Biochemist: The target is an antibiotic biosynthesis monooxygenase from Brevibacillus, with this sequence: MLTVFIEYKVKEEQREAYLQEMSRIPQQVAERGGRGYRFYEGLDQPCLFVESFEVEDETVYQAIKAWRTGDRRFAPYLAGGLEKMHVWAFQPVALGRS

The starting nanobody, numbered sequentially along its chain, is: QVQLQESGGGLVQPGGSLRLSCAASGRTFSIAAASWFRQAPGKEREFVATAIFTKGRTFYADSVQGRFTVSRDNAKNTVYLQMNSLKPEDTAVYYCAIFVKFRDGSKGYYWGQGTQVTVSS

This is the structural model for those sequences.
């Protein structure tokens, strides 16, 4: 199980239009193998957004990354375009307790 | 240590069809997923299609849904993009990208060099 993060900044004047465009993304992520979708905005950085969700394995991660980083619907809203949409996957690390 | 070779591009009239191939060679591997992208001159690269072979899933950009189909020939280690009802706006360099798993458990993500598709009368 991997945790995926997607980070980008939205142009301030486009924020509300972007949020309308985003309305279907949680469902599309779920249909494509993501679970537990959450959507965040920076507390001290307006229009900096982070999406998070879990995927079963790296194969699903790579497929979602390919889709999101190439989905031109969002390019006009992003500061710096799709090139500035950052997508990462993290695996859990066990911490010792004994 | 995987090389991808795209082929099947060319010039076609509107309404025509093309089949792109992405042949993978190199050390022994399995293809877990494949994606197709395209880039027209002066434009950003855009997503076209993905197949997740381990899940039996495919999905497409809205602009090509219903016209394009991704498939695979396991025996040939080749992924295909069947493009039907082609339009001038489909004109672009098409790239494949393949996520593979090797026998030793290692993984790789590889891009092809691209093949030109031109839809013009």
């Amino acid at each position: 199980m991997l945790t995926v993060f997607i980070e980008y900044k939205v142009k301030e004047e486009q924020r509300e239009a972007y949020l309308q465009e985003m309305s279907r993304i949680p469902q599309q992520v779920a249909e494509r193998g993501g679970r537990g979708y959450r959507f965040y905005e920076g507390l001290d950085q307006p229009c900096l957004f982070v999406e998070s969700f879990e995927v079963e394995d790296e194969t699903v991660y790579q497929a979602i990354k390919a889709w999101r980083t190439g989905d031109r619907r969002f390019a006009p809203y992003l500061a710096g375009g799709l090139e500035k949409m950052h997508v990462w996957a993290f695996q859990p690390v066990a911490l010792g307790r004994s | 240590q995987v090389q991808l070779q795209e082929s099947g591009g060319g010039l076609v009239q509107p309404g025509g069809s093309l089949r792109l191939s992405c042949a993978a060679s190199g050390r022994t591997f399995s293809i877990a997923a494949a994606s197709w992208f395209r880039q027209a001159p002066g434009k950003e690269r855009e997503f076209v299609a993905t197949a997740i072979f381990t899940k039996g899933r495919t999905f497409y950009a809205d602009s090509v849904q219903g016209r394009f189909t991704v498939s695979r020939d396991n025996a040939k280690n080749t992924v295909y993009l069947q493009m039907n009802s082609l339009k001038p706006e489909d004109t672009a360099v098409y790239y494949c990208a393949i996520f593979v798993k090797f026998r030793d458990g290692s993984k790789g993500y590889y891009w092809g060099q691209g093949t030109q598709v031109t839809v013009s009368s």

All structures and binding effects here are computational predictions, not experimental measurements.

Can you tell me whether A32I improves or worsens binding?

Structural biologist: It is predicted to worsen it. Alanine and isoleucine at this CDR1 position both just graze the target's T59, so the extra bulk gains nothing. The binder's F59 also loses contact with target A63 and W67, which may be the real cost.

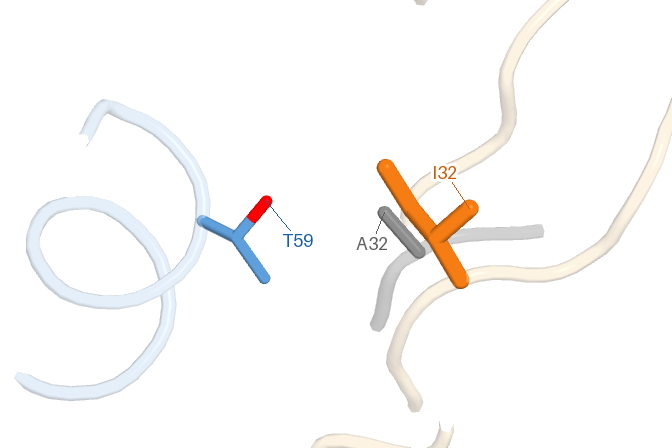
A32I beside target T59, with the old side chain in gray, the new one in orange and target residues in blue. Here and below, any dashes link polar atoms that lie close in one sampled model; the discussion ignores those that don't recur across predictions.

Biochemist: Is the effect of T58S on affinity positive, negative or null?

Structural biologist: Positive, in the prediction. Neither threonine nor serine at this CDR2 position makes lasting contact with the target, and the binder's E46 actually loses its salt bridge to target R72. The contacts don't explain the gain, but this design becomes the reference.

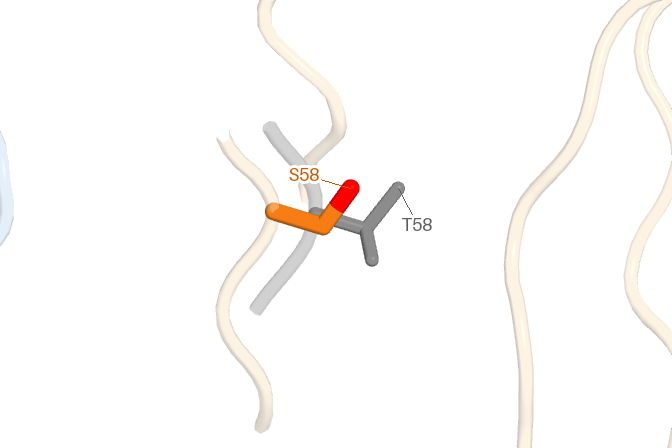
T58S, with no target residue close enough to be drawn.

Biochemist: Is R57F a gain-of-affinity mutation?

Structural biologist: No, predicted affinity is about unchanged. In CDR2, the arginine hydrogen-bonds to the backbone of target E31 and rests against target R32. Phenylalanine keeps only the R32 contact, so the hydrogen bond seems dispensable, or else the ring makes up for it. The reference keeps R57.

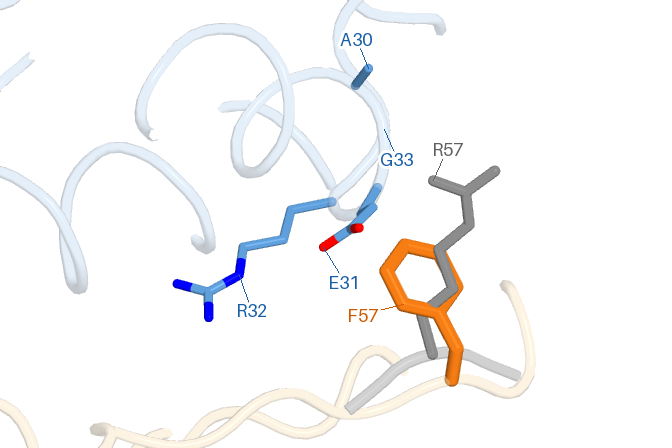
R57F near target A30, E31, R32 and G33.

Biochemist: Does A32M improve or worsen binding?

Structural biologist: Neither; it looks neutral in the model. In this reference the binder's A32 already lies against target T59, and methionine does the same. A flexible chain may fit more easily than branched isoleucine, but it finds no new partner and is not kept.

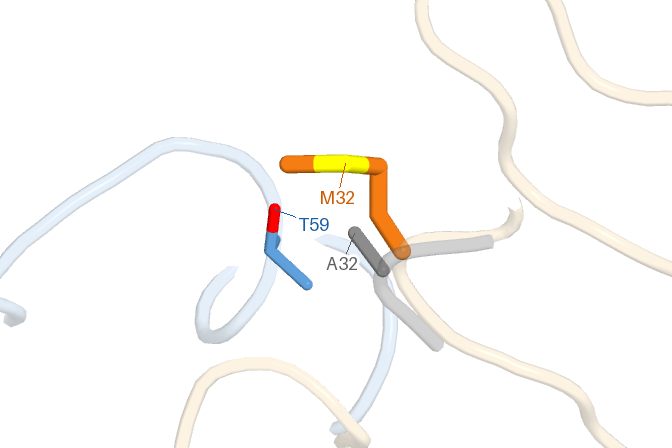
A32M beside target T59.

Biochemist: What effect does F59M have on affinity?

Structural biologist: A strongly negative one, by prediction. This CDR2 ring spans target R32, A63 and W67, whereas methionine reaches only R32. The salt bridge from binder E46 to target R72 returns, but does not compensate. I infer that a broad, flat side chain is needed to cover this patch, so F59 stays.

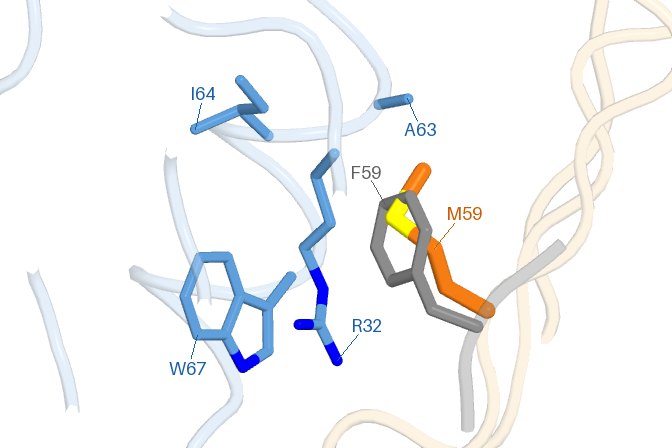
F59M with target R32, A63, I64 and W67.

Biochemist: Do I52V and F59M together give a gain in affinity?

Structural biologist: No, they are predicted to reduce it sharply. Shortening the binder's I52, also in CDR2, moves its contact from target A63 to T59, and the methionine again misses target A63 and W67. F59M alone already causes a large loss, so we cannot judge the valine. Neither is kept.

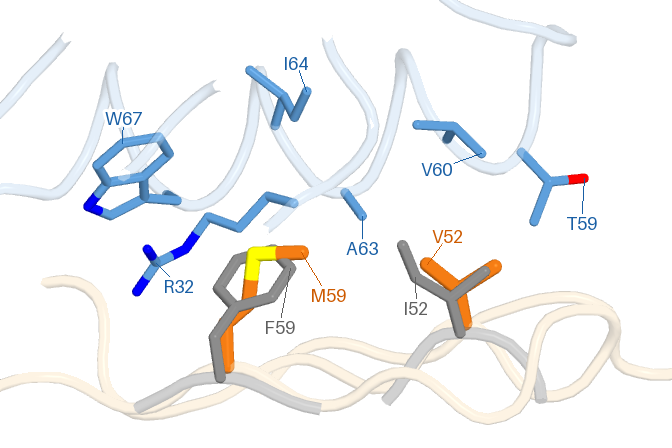
I52V and F59M with target R32, T59, V60, A63, I64 and W67.

Biochemist: Can you tell me whether A33V helps or hurts binding?

Structural biologist: It is expected to help. Alanine at this CDR1 position only brushes target T59, while valine sits firmly against it. The binder's I52 gains contact with target T59 and V60, and its E46 regains the salt bridge to target R72, though its F99 leaves T59. Two added methyl groups probably fill a small gap against the target's helix. This is the new reference, carrying T58S and A33V.

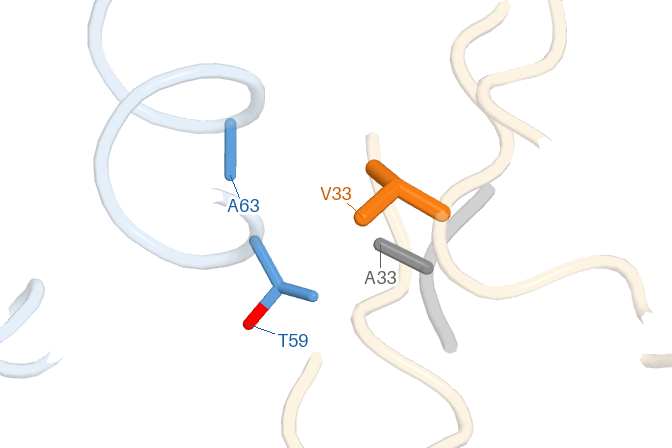
A33V with target T59 and A63.

Biochemist: Is the effect of K55M positive, negative or null?

Structural biologist: Negative, as modelled. This CDR2 lysine forms salt bridges with E56 and D57 in a target loop and leans on target V60. Methionine preserves the V60 contact but has no charge to offer the acids, which probably explains the loss. Elsewhere, binder E44 replaces E46 as the partner of target R72. The lysine stays.

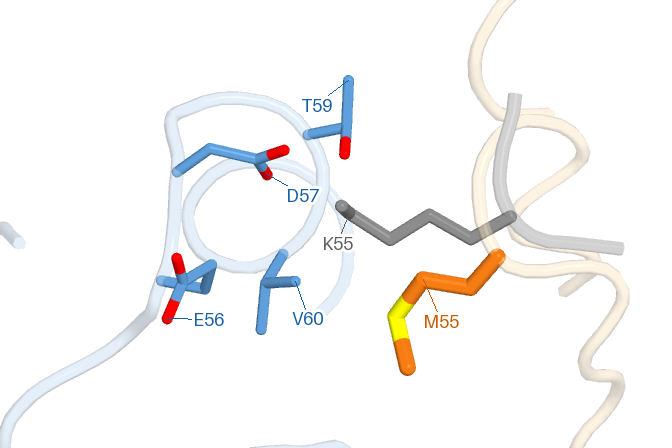
K55M with target E56, D57, T59 and V60.

Biochemist: Is S35R with T50I a gain-of-affinity combination?

Structural biologist: No, predicted affinity falls steeply. In the reference, S35 in CDR1 lightly touches target A66, and T50 in CDR2 rests on target A63. The mutant cannot be placed reliably on the target, so I can't describe its contacts. Larger side chains may crowd this close approach to the helix, but either mutation could be responsible. Both are dropped.

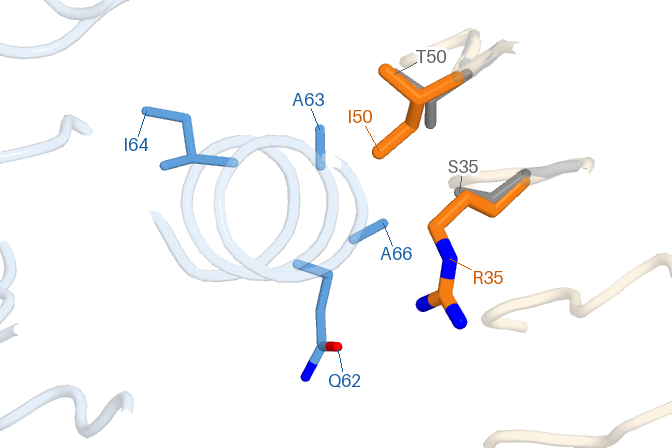
S35R and T50I laid onto the reference pose, with target Q62, A63, I64 and A66.

Biochemist: Does T54M improve or worsen binding to the target?

Structural biologist: Neither, according to the prediction. The CDR2 threonine only skims target T59, and methionine has no persistent contact at all. The position seems peripheral, and the reference is unchanged.

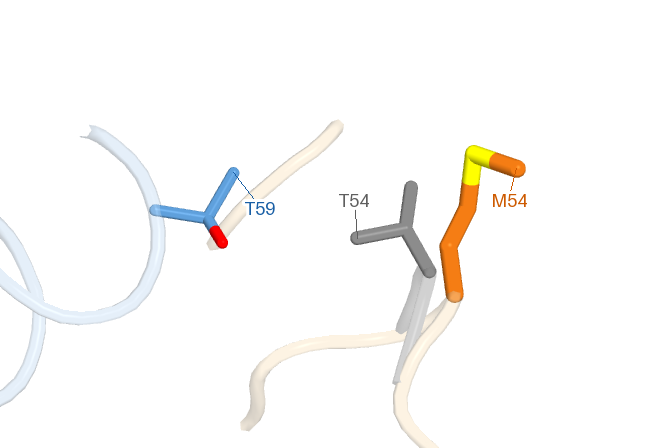
T54M near target T59.

Biochemist: Which way does affinity move with F99K and Y109N together?

Structural biologist: Down, in the model. Both are in CDR3. F99 lies against target E58 and Q62; lysine gives up E58, hydrogen-bonds to Q62 and reaches target A66. Y109 grazes target Q62 and A66, while asparagine makes no lasting contact. The binder's V33 also loses target T59, and its F37 shifts from target A66 to G70. Removing two rings may loosen the fit, but I can't apportion the loss. Neither is kept.

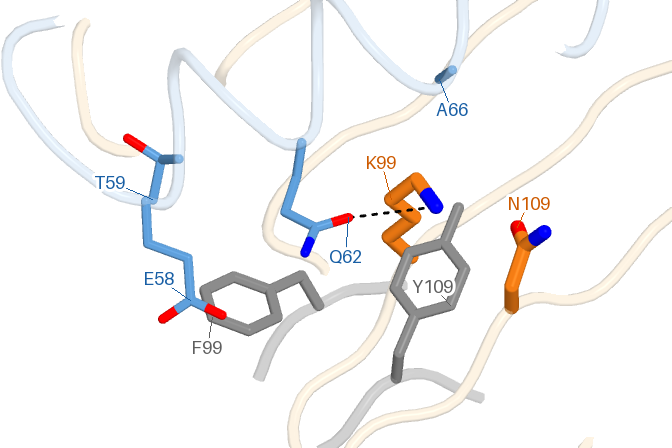
F99K and Y109N with target E58, T59, Q62 and A66.

Biochemist: Is Y109S on its own a gain-of-affinity mutation?

Structural biologist: No, it lowers predicted affinity. Serine keeps a faint contact with target Q62 but no longer reaches target A66. That small difference hardly explains the result; the tyrosine ring may also help hold CDR3 in shape. Y109 stays.

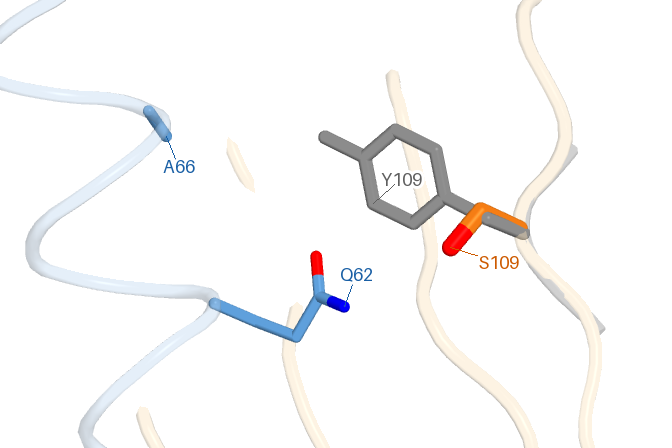
Y109S with target Q62 and A66.

Biochemist: Can you tell me whether V33H improves or worsens binding?

Structural biologist: It is predicted to worsen it greatly. Histidine extends beyond valine's partner, target T59, to Q62 and A63, but the binder's T50 loses its hold on A63. Binder D62 gains a salt bridge to target R73 and binder F99 returns to T59, without rescuing the design. The space seems to suit valine and to be too tight or too nonpolar for histidine. V33 stays.

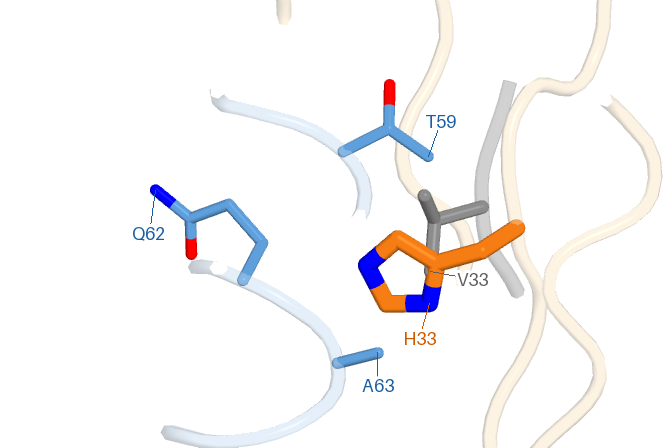
V33H with target T59, Q62 and A63.

Biochemist: Is the effect of R57Y positive, negative or null?

Structural biologist: Essentially null, as computed. The arginine's hydrogen bond to the backbone of target E31 gives way to one from tyrosine to the backbone of target R32, and the ring lies against that residue. Target R72 again switches from binder E46 to E44. These look like even trades, and the reference stands.

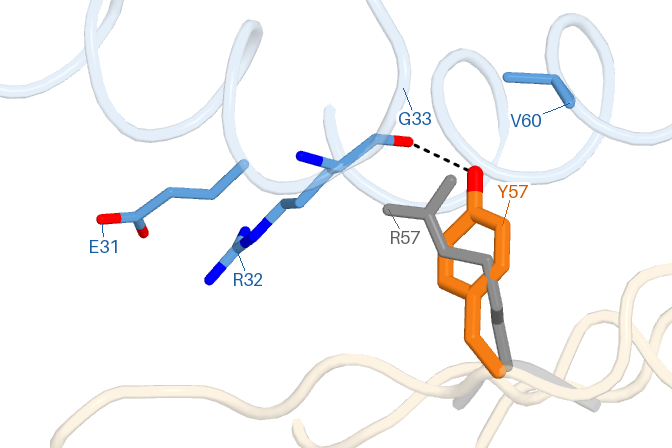
R57Y with target E31, R32, G33 and V60.

Biochemist: Does F99L bring a gain in affinity?

Structural biologist: No, predicted affinity stays about level. Leucine keeps target E58 and exchanges Q62 for T59, while the binder's Y109 settles against Q62. Binder E44 picks up target L82, but binder F59 loses its contact with target A63, and binder K107 no longer rests against target E58. A nonpolar side chain seems sufficient at 99, aromatic or not. The reference keeps F99.

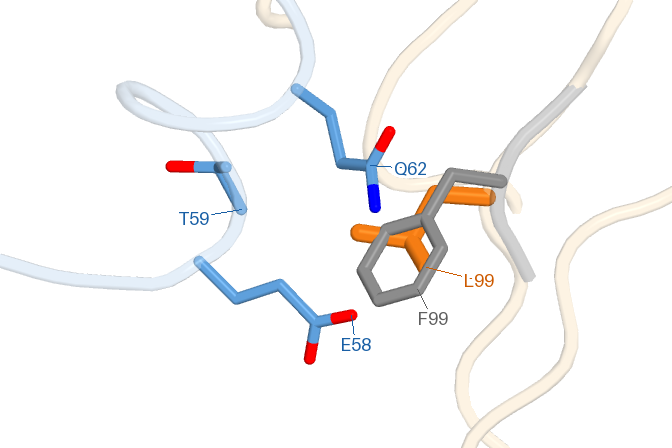
F99L with target E58, T59 and Q62.

Biochemist: Does I52F strengthen or weaken binding?

Structural biologist: It is expected to weaken it substantially. Phenylalanine touches the same target residues as isoleucine: T59, V60 and A63. The framework contacts shift, however, with binder F37 reaching target W67 and G70 and binder E46 losing its salt bridge to target R72. The local contacts don't explain so large a loss, though the ring may be too bulky to let the nanobody seat well. I52 stays.

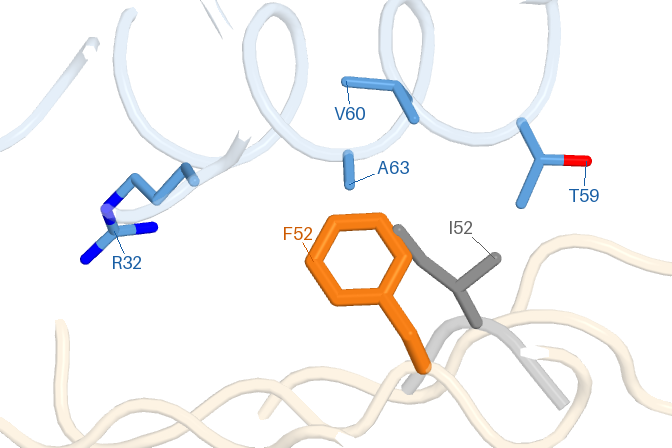
I52F with target R32, T59, V60 and A63.

Biochemist: What is the effect of R57F combined with K101R?

Structural biologist: Positive, by prediction. F57 trades the hydrogen bond to target E31's backbone for contact with target R32. In CDR3, K101 has no stable partner, whereas arginine forms a salt bridge with target E58, perhaps through its longer reach. R57F was neutral on an earlier reference, which hints that the salt bridge matters, but no design has K101R alone. Both mutations enter the new reference.

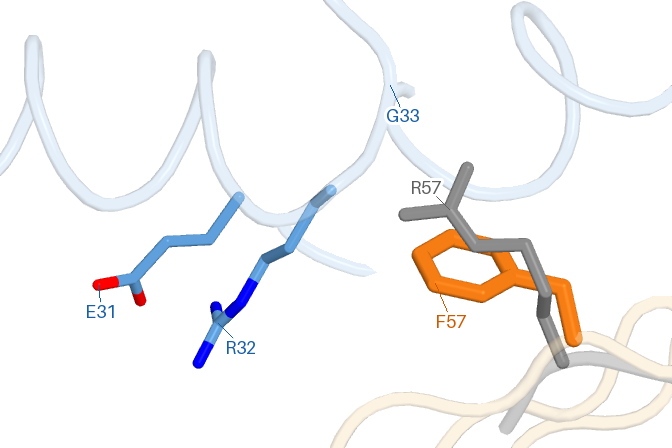
R57F with target E31, R32 and G33.

Biochemist: Is T50L with I52G a gain-of-affinity pair?

Structural biologist: No, it brings a large predicted loss. Leucine keeps threonine's contact with target A63, but glycine has no side chain to replace isoleucine against target T59, V60 and A63. The binder's CDR2 contacts rearrange: F57 moves from target R32 to T59 and A63, F59 exchanges target W67 for I64, and K55 slips off target V60. A cavity at 52 is a plausible cause, although the leucine may contribute. Both are dropped.

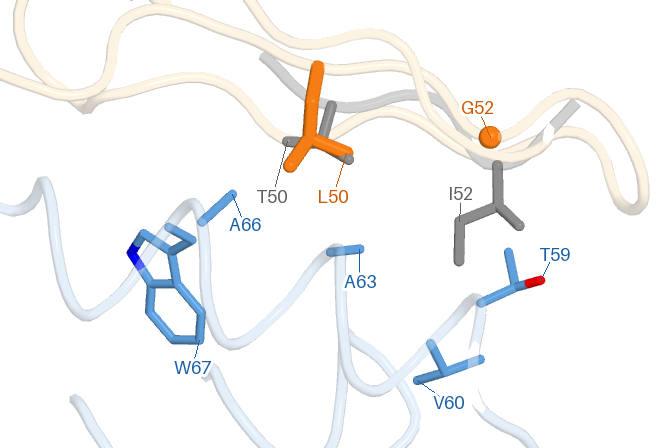
T50L and I52G with target T59, V60, A63, A66 and W67.

Biochemist: Can you tell me whether A32L improves or worsens binding?

Structural biologist: Neither; the prediction is about neutral. Leucine turns alanine's glancing touch on target T59 into a fuller contact, without a clear benefit. As with methionine, added bulk here seems to offer little, so the reference keeps A32.

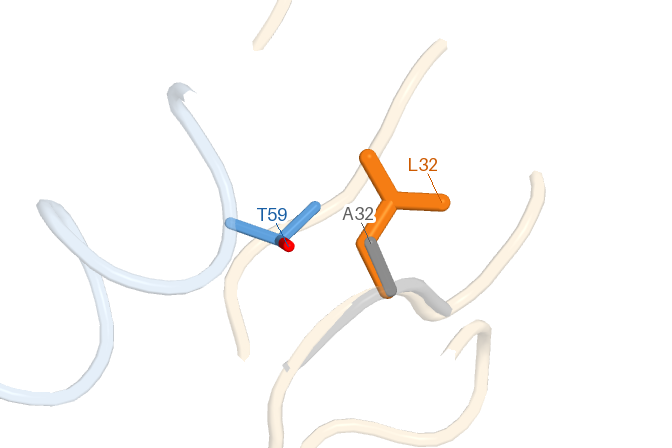
A32L beside target T59.

Biochemist: Which design is best overall?

Structural biologist: The one carrying A33V, R57F, T58S and K101R. It is predicted to bind far better than the starting nanobody, and its interface is modelled with confidence. Its sequence is: QVQLQESGGGLVQPGGSLRLSCAASGRTFSIAVASWFRQAPGKEREFVATAIFTKGFSFYADSVQGRFTVSRDNAKNTVYLQMNSLKPEDTAVYYCAIFVRFRDGSKGYYWGQGTQVTVSS

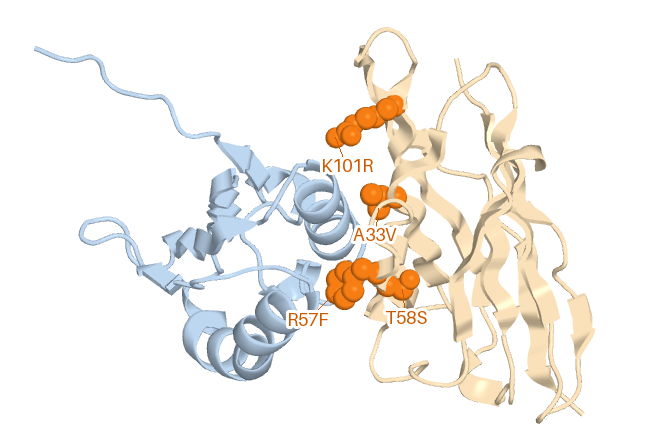
The whole final complex, with the target in pale blue, the binder in pale orange and the side chains that differ from the start as orange spheres.

Biochemist: What does this target want from a binder?

Structural biologist: The predictions favor a close, largely nonpolar fit along the target helix bearing T59, V60, A63, A66 and W67. On the binder, that means valine at 33, isoleucine at 52 and phenylalanine at 59, whose ring links that helix to target R32. Binder F37, F47, T50 and Y109 extend the contact. Position 99 accepts phenylalanine or leucine, and 57 accepts arginine or an aromatic ring. Serine is favored at 58, for reasons the contacts don't reveal.

Around this core, the predictions favor complementary charges. Binder K55 meets target E56 and D57, and binder R101 and K107 meet target E58. In the final model, framework E44, E46 and D62 pair with target R72, R73 and R24, respectively, though no mutation tests those pairings directly.

The predictions argue against rings at binder positions 33 and 52, isoleucine at 32, and removing the charge at 55 or the ring at 59 or 109. The pairs S35R with T50I, T50L with I52G, and F99K with Y109N are also disfavored. More contact is not enough in itself: the favored side chains match the space and charge that the target offers.